Interviewer: Which surface does this antibody Fv cover on its target, an ANK_REP_REGION domain-containing protein from Enterobius vermicularis?

The target sequence is: MDFPYIKQLCELSKKGDLESIRRLLDKHRKDFDEGQIKEAMERALFVASEFGHLEIVQFFVNYGVNVTIRDGDGVNN

The starting Fv, numbered sequentially along each chain, is: VH: QVQLQESGAEVMKPGASVKISCKATGYNITDYDTEWVKQRPGHGLEWIGEISPRLGAAYYNEKFKGKATFTADTSSNTAYMQLSSLTSEDSAVYYCARGYGGFDYWGQGTTLTVSS VL: DIELTQSPATLSVTPGDSVSLSCRASQSVDSILHWYQQKSHESPRLLIKYASQLESGIPSRFSGSGSGTDFTLSINSVETEDFGMYFCQQENVDLTTFGGGTKLEIK

A model of the two together, with the target as the first chain:
Amino acid sequence: MDFPYIKQLCELSKKGDLESIRRLLDKHRKDFDEGQIKEAMERALFVASEFGHLEIVQFFVNYGVNVTIRDGDGVNN
Amino acid sequence: QVQLQESGAEVMKPGASVKISCKATGYNITDYDTEWVKQRPGHGLEWIGEISPRLGAAYYNEKFKGKATFTADTSSNTAYMQLSSLTSEDSAVYYCARGYGGFDYWGQGTTLTVSS
Amino acid sequence: DIELTQSPATLSVTPGDSVSLSCRASQSVDSILHWYQQKSHESPRLLIKYASQLESGIPSRFSGSGSGTDFTLSINSVETEDFGMYFCQQENVDLTTFGGGTKLEIK
């Protein structure tokens, strides 16, 4: 199942709205563990990169997001 | 025990300002958002906004920009909401609440009556 | 601008009945939807977080379901203390929004 706010996080990353991203992640921080949050940020990072929002990409990278792309031969399986 | 204690009921004249307090016990207000909610008879719950100490910011429902202002005093562990330029439309019960993913603790409510 | 529409506006039941209350969002809020109870002359009380997570101390006759735009609060075998107002709240889109409420009243 998708992480509970992944669609909104991706939409904000597409729009380049870093302040709303910060608020969304902070608002729900105590109800989800850091691993779940990092997974959601990894998915949103590709969106921010696709739409050219460098500040958002840097924010996700500074948070320690793993940018490893899962390939089709199951390296991460 | 987590508890939010609001200031007592207020009767105010149109055009005045009022400051409602929300004293927290059982937690540090710098660790959570403090939420403010308006409830008029027949109108349900209406979110006014929040102060977020972790982000150093306040966020307002567009309807209340210019009407409500949030502050917090960490030394007294108390959040405040000021309502300005009062009208009869501001007569309501005002709640503070603790927020971090839902509003899990609420104050008892402050009744504000604005009358000429 | 996001709207939450709760239905029915009023639900009249006899203690022991099982009921479902609806909350519909004008656009997807993922699963970031919470349910509150407010009894007469009391502050609201958080019942359910994130569509389906029962808050500590809430009786298990309460449950929640849904995601996206359609959400349901269910009360299995309504008790006399359950009468009051029920509100849904989203915290995902455009900060936060409450629904208009459903009044649960005795028949």
């Amino acid at each position: 199942m998708d992480f509970p706010y992944i669609k909104q996080l991706c939409e904000l990353s597409k729009k380049g709205d870093l302040e709303s991203i910060r608020r969304l992640l902070d608002k729900h921080r105590k109800d989800f563990d850091e691993g779940q949050i990092k997974e959601a940020m990894e998915r949103a990072l590709f969106v921010a990169s696709e739409f050219g929002h460098l500040e958002i990409v840097q924010f996700f990278v500074n948070y320690g997001v793993n940018v490893t792309i899962r390939d089709g031969d199951g390296v991460n399986n | 025990q987590v508890q939010l204690q609001e200031s007592g009921a207020e009767v105010m004249k149109p055009g005045a300002s009022v400051k409602i307090s929300c004293k927290a016990t059982g937690y540090n207000i710098t660790d959570y958002d403090t939420e403010w909610v308006k409830q008029r008879p027949g109108h349900g719950l209406e979110w006014i906004g929040e102060i977020s100490p972790r982000l150093g910011a306040a966020y307002y429902n567009e309807k209340f920009k210019g009407k409500a202002t949030f502050t917090a005093d960490t030394s007294s562990n108390t959040a405040y909401m000021q309502l300005s330029s009062l009208t009869s439309e501001d007569s309501a019960v005002y709640y503070c609440a603790r927020g971090y993913g839902g509003f899990d603790y609420w104050g008892q409510g402050t009744t504000l009556t604005v009358s000429s | 601008d996001i709207e939450l529409t709760q239905s029915p506006a009023t639900l009249s039941v006899t203690p022991g009945d099982s009921v479902s209350l609806s909350c519909r969002a004008s656009q997807s809020v993922d699963s970031i939807l919470h349910w509150y109870q407010q009894k007469s002359h009391e502050s609201p009380r958080l019942l359910i977080k994130y569509a389906s997570q029962l808050e500590s101390g809430i009786p298990s006759r309460f449950s929640g379901s849904g995601s996206g735009t359609d959400f349901t609060l269910s009360i299995n075998s309504v008790e006399t203390e359950d009468f009051g107002m029920y509100f849904c709240q989203q915290e995902n889109v455009d900060l936060t929004t409450f629904g208009g409420g459903t009044k649960l009243e005795i028949k």

Designer: It covers a mostly helical patch near the N-terminus. VH meets the target's charged stretch of Arg23, Asp26, Lys27, Arg29 and Lys30, while VL lies over Pro4, Tyr5, Gln8 and His28. All structures and binding effects here come from computation, not experiment. Each mutant is compared with the parent, the best design so far.

Interviewer: What happens with glutamate in place of VH Gly101?

Designer: It ranks lower. This CDR-H3 glycine only grazes the target's Lys27, His28 and Asp31, and the mutant has no reliable pose. Glutamate may be too large here, or repelled by that aspartate.

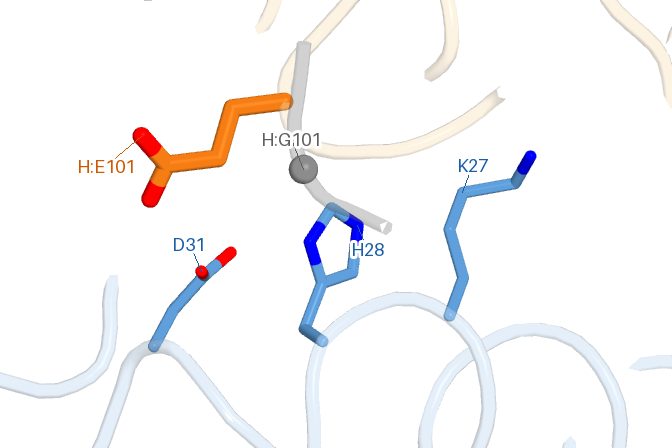
Glutamate in place of VH Gly101 near target Lys27, His28 and Asp31, with the old residue gray, the new orange and the target blue. In every panel, a dashed line is a polar contact in that particular model; only those that persist from model to model count as bonds in the text.

Interviewer: And aspartate in place of VH Arg54?

Designer: That is predicted to bind far more weakly. The CDR-H2 arginine forms a salt bridge with the target's Asp26, although it also lies against the like-charged Arg29. The mutant's placement is uncertain, but facing Asp26 with another acid plausibly turns attraction into repulsion.

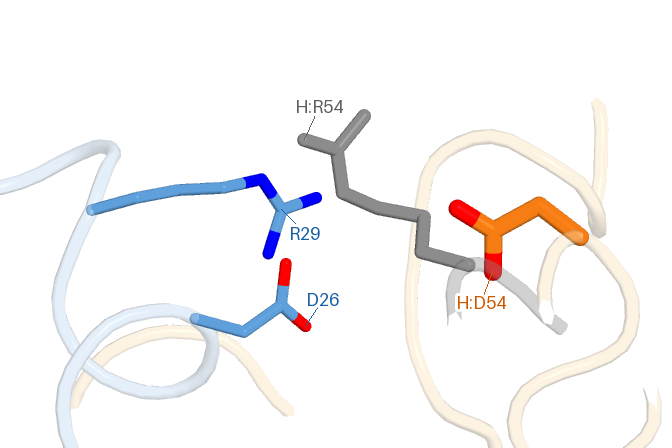
Aspartate in place of VH Arg54, laid onto the parent's pose, with target Asp26 and Arg29.

Interviewer: How about leucine in place of VL Asp30?

Designer: It ranks worse. The CDR-L1 aspartate rests against the target's Pro4, Tyr5 and Lys7, and no dependable pose emerges with leucine. A negative charge may suit the neighborhood of that lysine better.

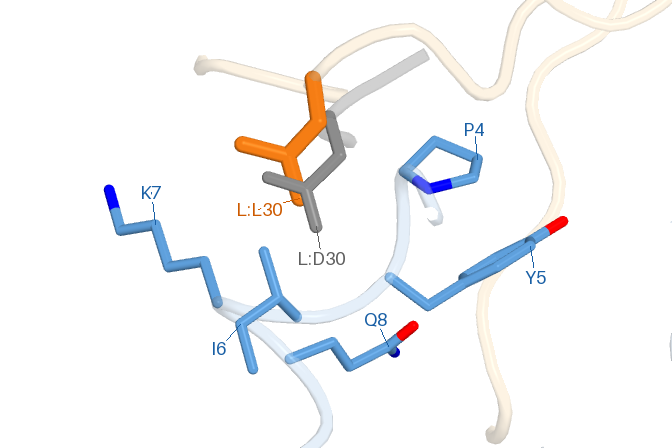
Leucine in place of VL Asp30, with target Pro4, Tyr5, Lys7 and Gln8.

Interviewer: What does serine in place of VH Arg54 do?

Designer: The ranking is about the same. Serine trades the salt bridge for hydrogen bonds to the target's Asp26 and Arg29. VH Ser52 also bonds to Asp26, while VH Asp31 loses its backbone bond to Arg29. Neutral polar contacts can apparently stand in for the charge.

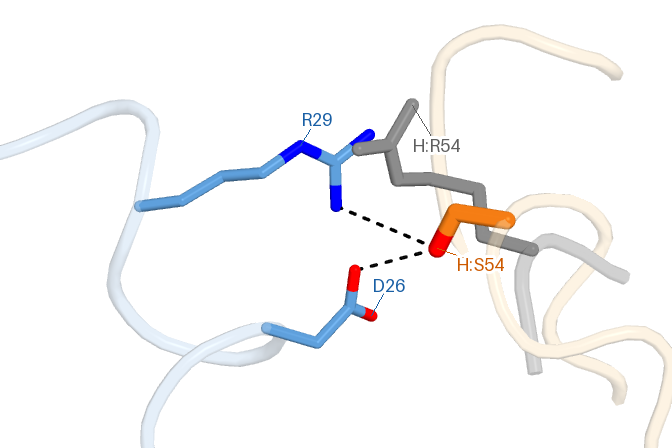
Serine in place of VH Arg54, with target Asp26 and Arg29.

Interviewer: Aspartate in place of VL Glu91?

Designer: Predicted binding hardly changes. This CDR-L3 position gives up a backbone hydrogen bond to the target's His28 and gains a salt bridge with its Arg23, seemingly an even exchange.

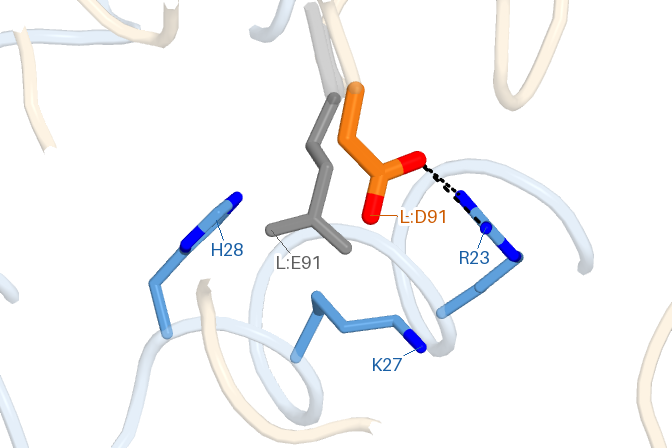
Aspartate in place of VL Glu91, with target Arg23, Lys27 and His28.

Interviewer: And aspartate in place of VL Ser31?

Designer: This mutant ranks far lower. Serine sits against the target's Pro4, and with aspartate the complex cannot be modelled with confidence. Taking water away from a charge beside a nonpolar ring may be costly.

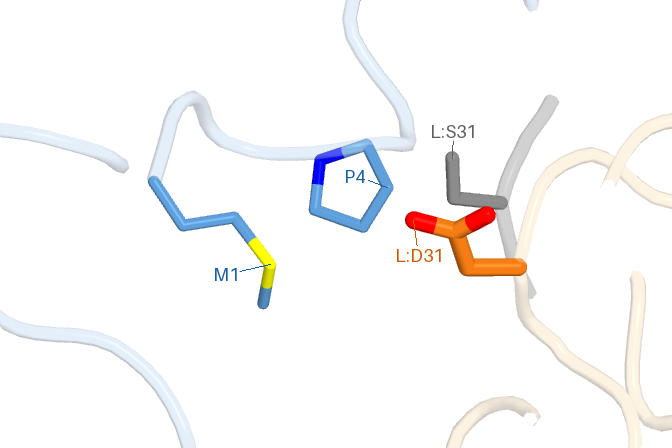
Aspartate in place of VL Ser31, with target Met1 and Pro4.

Interviewer: How does asparagine in place of VL Val93 fare?

Designer: It ranks about level. Valine just brushes the target's Gln8, whereas asparagine makes backbone-mediated hydrogen bonds with Gln8, Ser20 and Arg23. Salt bridges appear elsewhere, but VH Asp33 loses its bridge to the target's Lys27, and VL Asp30 leaves Pro4 and Tyr5. The gains and losses may cancel.

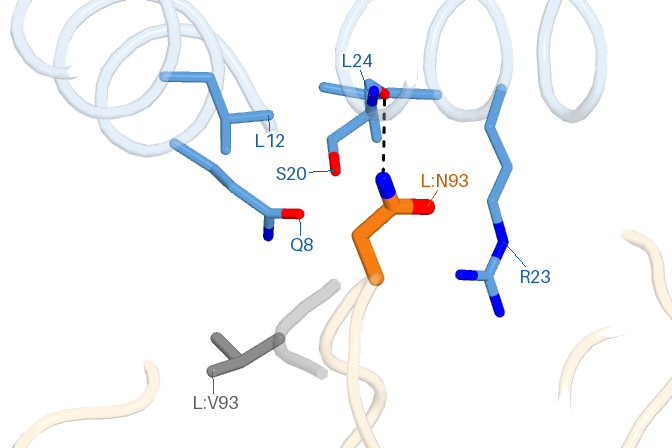
Asparagine in place of VL Val93, with target Gln8, Ser20 and Arg23.

Interviewer: What about isoleucine in place of VH Arg54?

Designer: The mutation is predicted to diminish binding, and it leaves the pose uncertain. Unlike arginine or serine, isoleucine cannot donate a side-chain hydrogen bond to the target's Asp26. Aspartate normally cannot either, which suggests that this position needs a donor.

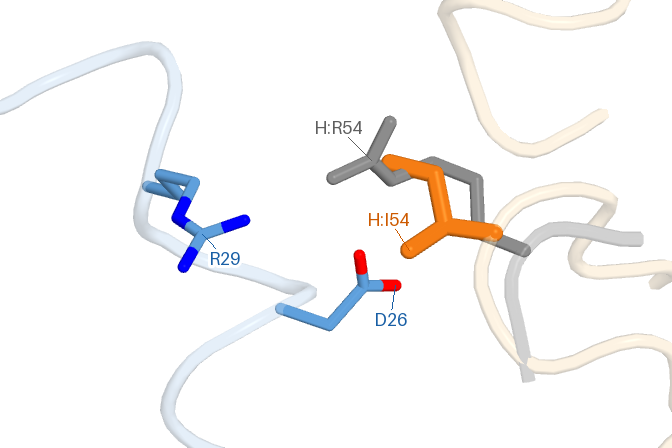
Isoleucine in place of VH Arg54, with target Asp26 and Arg29.

Interviewer: Phenylalanine in place of VH Leu55?

Designer: It ranks much worse. Leucine lies against the target's Arg23 and Asp26, and the mutant yields no trustworthy arrangement. A broad, rigid ring perhaps does not fit against this helix.

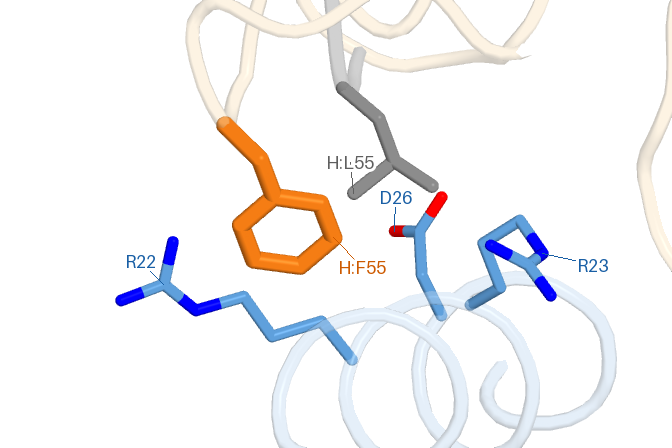
Phenylalanine in place of VH Leu55, with target Arg22, Arg23 and Asp26.

Interviewer: What comes of histidine in place of VH Asp33?

Designer: It is predicted to bind far more tightly and becomes the parent. The CDR-H1 aspartate pairs with the target's Lys27 but sits close to the like-charged Asp26. Histidine hydrogen-bonds to Asp26 and packs against Lys27. VH Ser52 also gains a bond to Asp26, although VH Leu55 loses touch with Arg23. Relieving the repulsion probably outweighs the lost salt bridge, especially as VH Glu35 and Glu50 can still pair with Lys27.

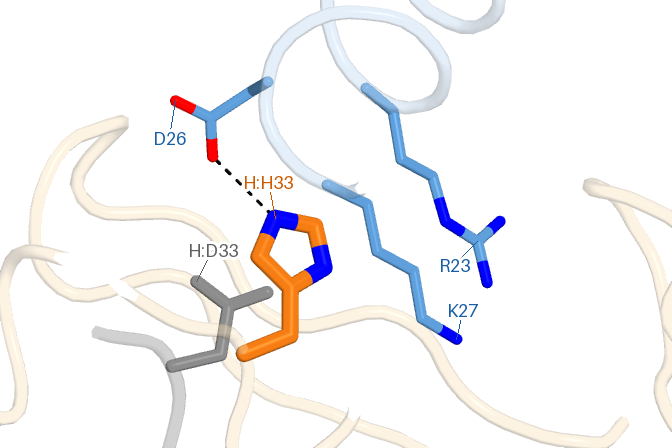
Histidine in place of VH Asp33, with target Arg23, Asp26 and Lys27.

Interviewer: On that parent, what about lysine in place of VL Asn92?

Designer: It ranks lower. Asparagine now only skims the target's Gln8, and lysine makes similarly faint contact with Tyr5 and Gln8. VL Tyr50 loses a hydrogen bond to the target's Tyr5, but VL Glu91 gains one, and VL Asp94 forms a salt bridge with Arg23. These contacts do not clearly explain the drop.

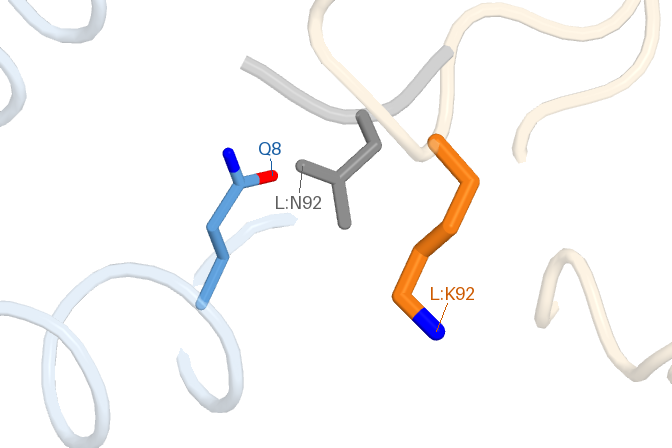
Lysine in place of VL Asn92, with target Gln8.

Interviewer: And arginine in place of VH Ser52?

Designer: Binding is predicted to be much weaker. Serine hydrogen-bonds to the target's Asp26, and the mutant has no convincing pose. Arginine could pair with an aspartate in principle, but it may be too long here and bring its charge near the target's Arg22 and Arg23.

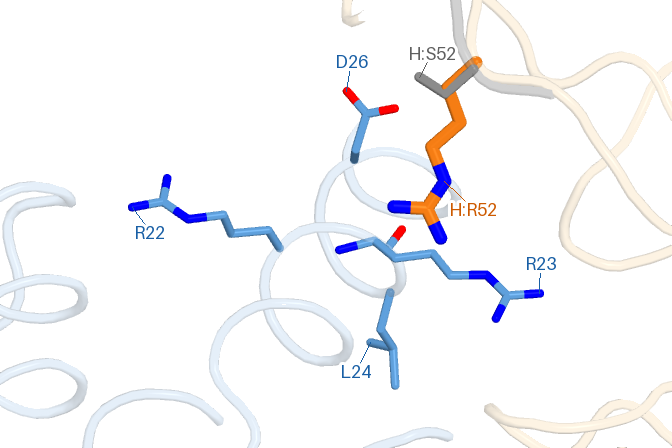
Arginine in place of VH Ser52, laid onto the parent's pose, with target Arg22, Arg23 and Asp26.

Interviewer: Tyrosine in place of VH Gly99?

Designer: This ranks higher and is carried forward with VH His33. Glycine scarcely reaches the target's Lys27. Tyrosine packs against Lys27 and His28 and hydrogen-bonds to Tyr5 and His28, so it probably fills unused space while finding partners for its hydroxyl. The target's Asp31 exchanges a salt bridge with VL Lys49 for a bond to the backbone of VH Gly101.

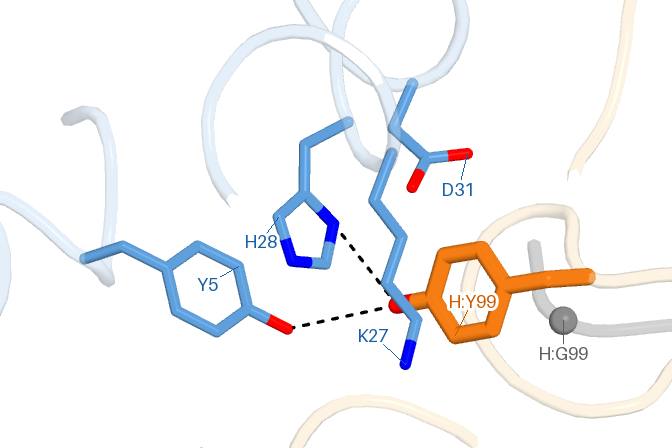
Tyrosine in place of VH Gly99, with target Tyr5, Lys27, His28 and Asp31.

Interviewer: What does threonine in place of VL Gln53 do?

Designer: The ranking holds about steady. The CDR-L2 glutamine has only a glancing contact with the target's Met1, and threonine has no lasting contact, so little seems to be at stake.

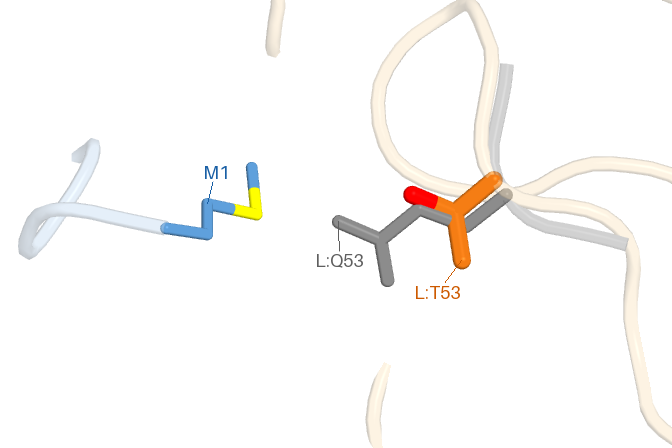
Threonine in place of VL Gln53, with target Met1.

Interviewer: Leucine in place of VH Tyr100?

Designer: It ranks much like the parent. Both side chains lie against the target's Lys30 and Asp31, which suggests that this packing needs neither the ring nor the hydroxyl.

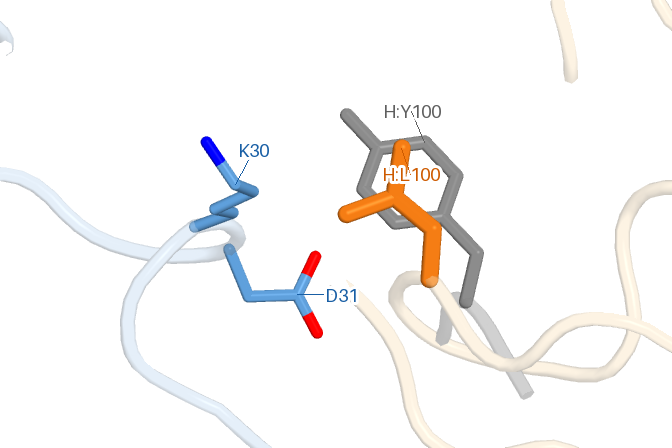
Leucine in place of VH Tyr100, with target Lys30 and Asp31.

Interviewer: And serine in place of VH Asn28?

Designer: Predicted binding is essentially unchanged, as might be expected when neither residue keeps in contact with the target. Elsewhere, VL Val93 settles against the target's Ser20 without evident benefit.

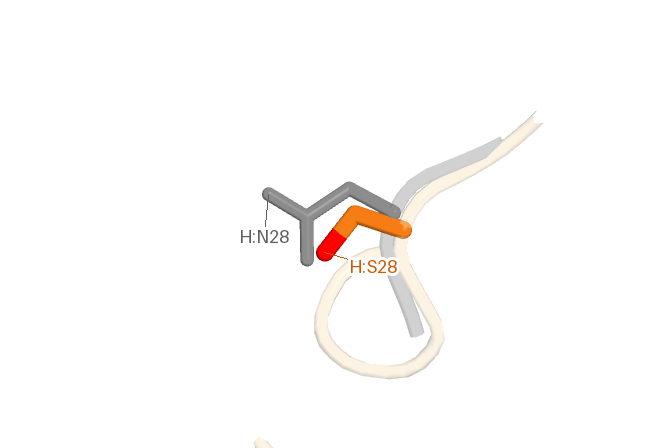
Serine in place of VH Asn28, with no target residue close enough to be drawn.

Interviewer: Which design comes out best overall?

Designer: The one with histidine in place of VH Asp33 and tyrosine in place of VH Gly99. It ranks far higher than the starting Fv, and its interface is predicted with confidence.

Its sequence is: VH: QVQLQESGAEVMKPGASVKISCKATGYNITDYHTEWVKQRPGHGLEWIGEISPRLGAAYYNEKFKGKATFTADTSSNTAYMQLSSLTSEDSAVYYCARYYGGFDYWGQGTTLTVSS VL: DIELTQSPATLSVTPGDSVSLSCRASQSVDSILHWYQQKSHESPRLLIKYASQLESGIPSRFSGSGSGTDFTLSINSVETEDFGMYFCQQENVDLTTFGGGTKLEIK

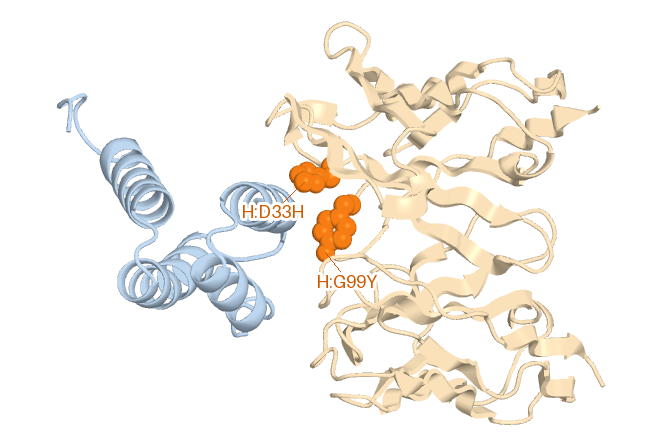
The whole final complex, with the target pale blue, the binder pale orange and the side chains that differ from the start as orange spheres.

Interviewer: So what does this target want from a binder?

Designer: The predictions favor hydrogen-bond donors around the target's Asp26: histidine at VH position 33, a small serine at 52, and arginine or serine at 54. They favor a tyrosine at VH position 99 that reaches the target's Tyr5, Lys27 and His28, while tyrosine or leucine serves at 100. In the best model, VH Glu35, VH Glu50 and VL Glu91 pair with the target's Lys27, VL Asp30 pairs with its Lys7, and VL Ile32 and Tyr50 cover its Pro4 and Tyr5.

Although the patch is rich in positive charge, the predictions argue against acids near the target's Asp26, Asp31 or Pro4. They also disfavor nonpolar replacements for VH Arg54 or VL Asp30, bulkier residues at VH positions 52 and 55, and lysine at VL position 92.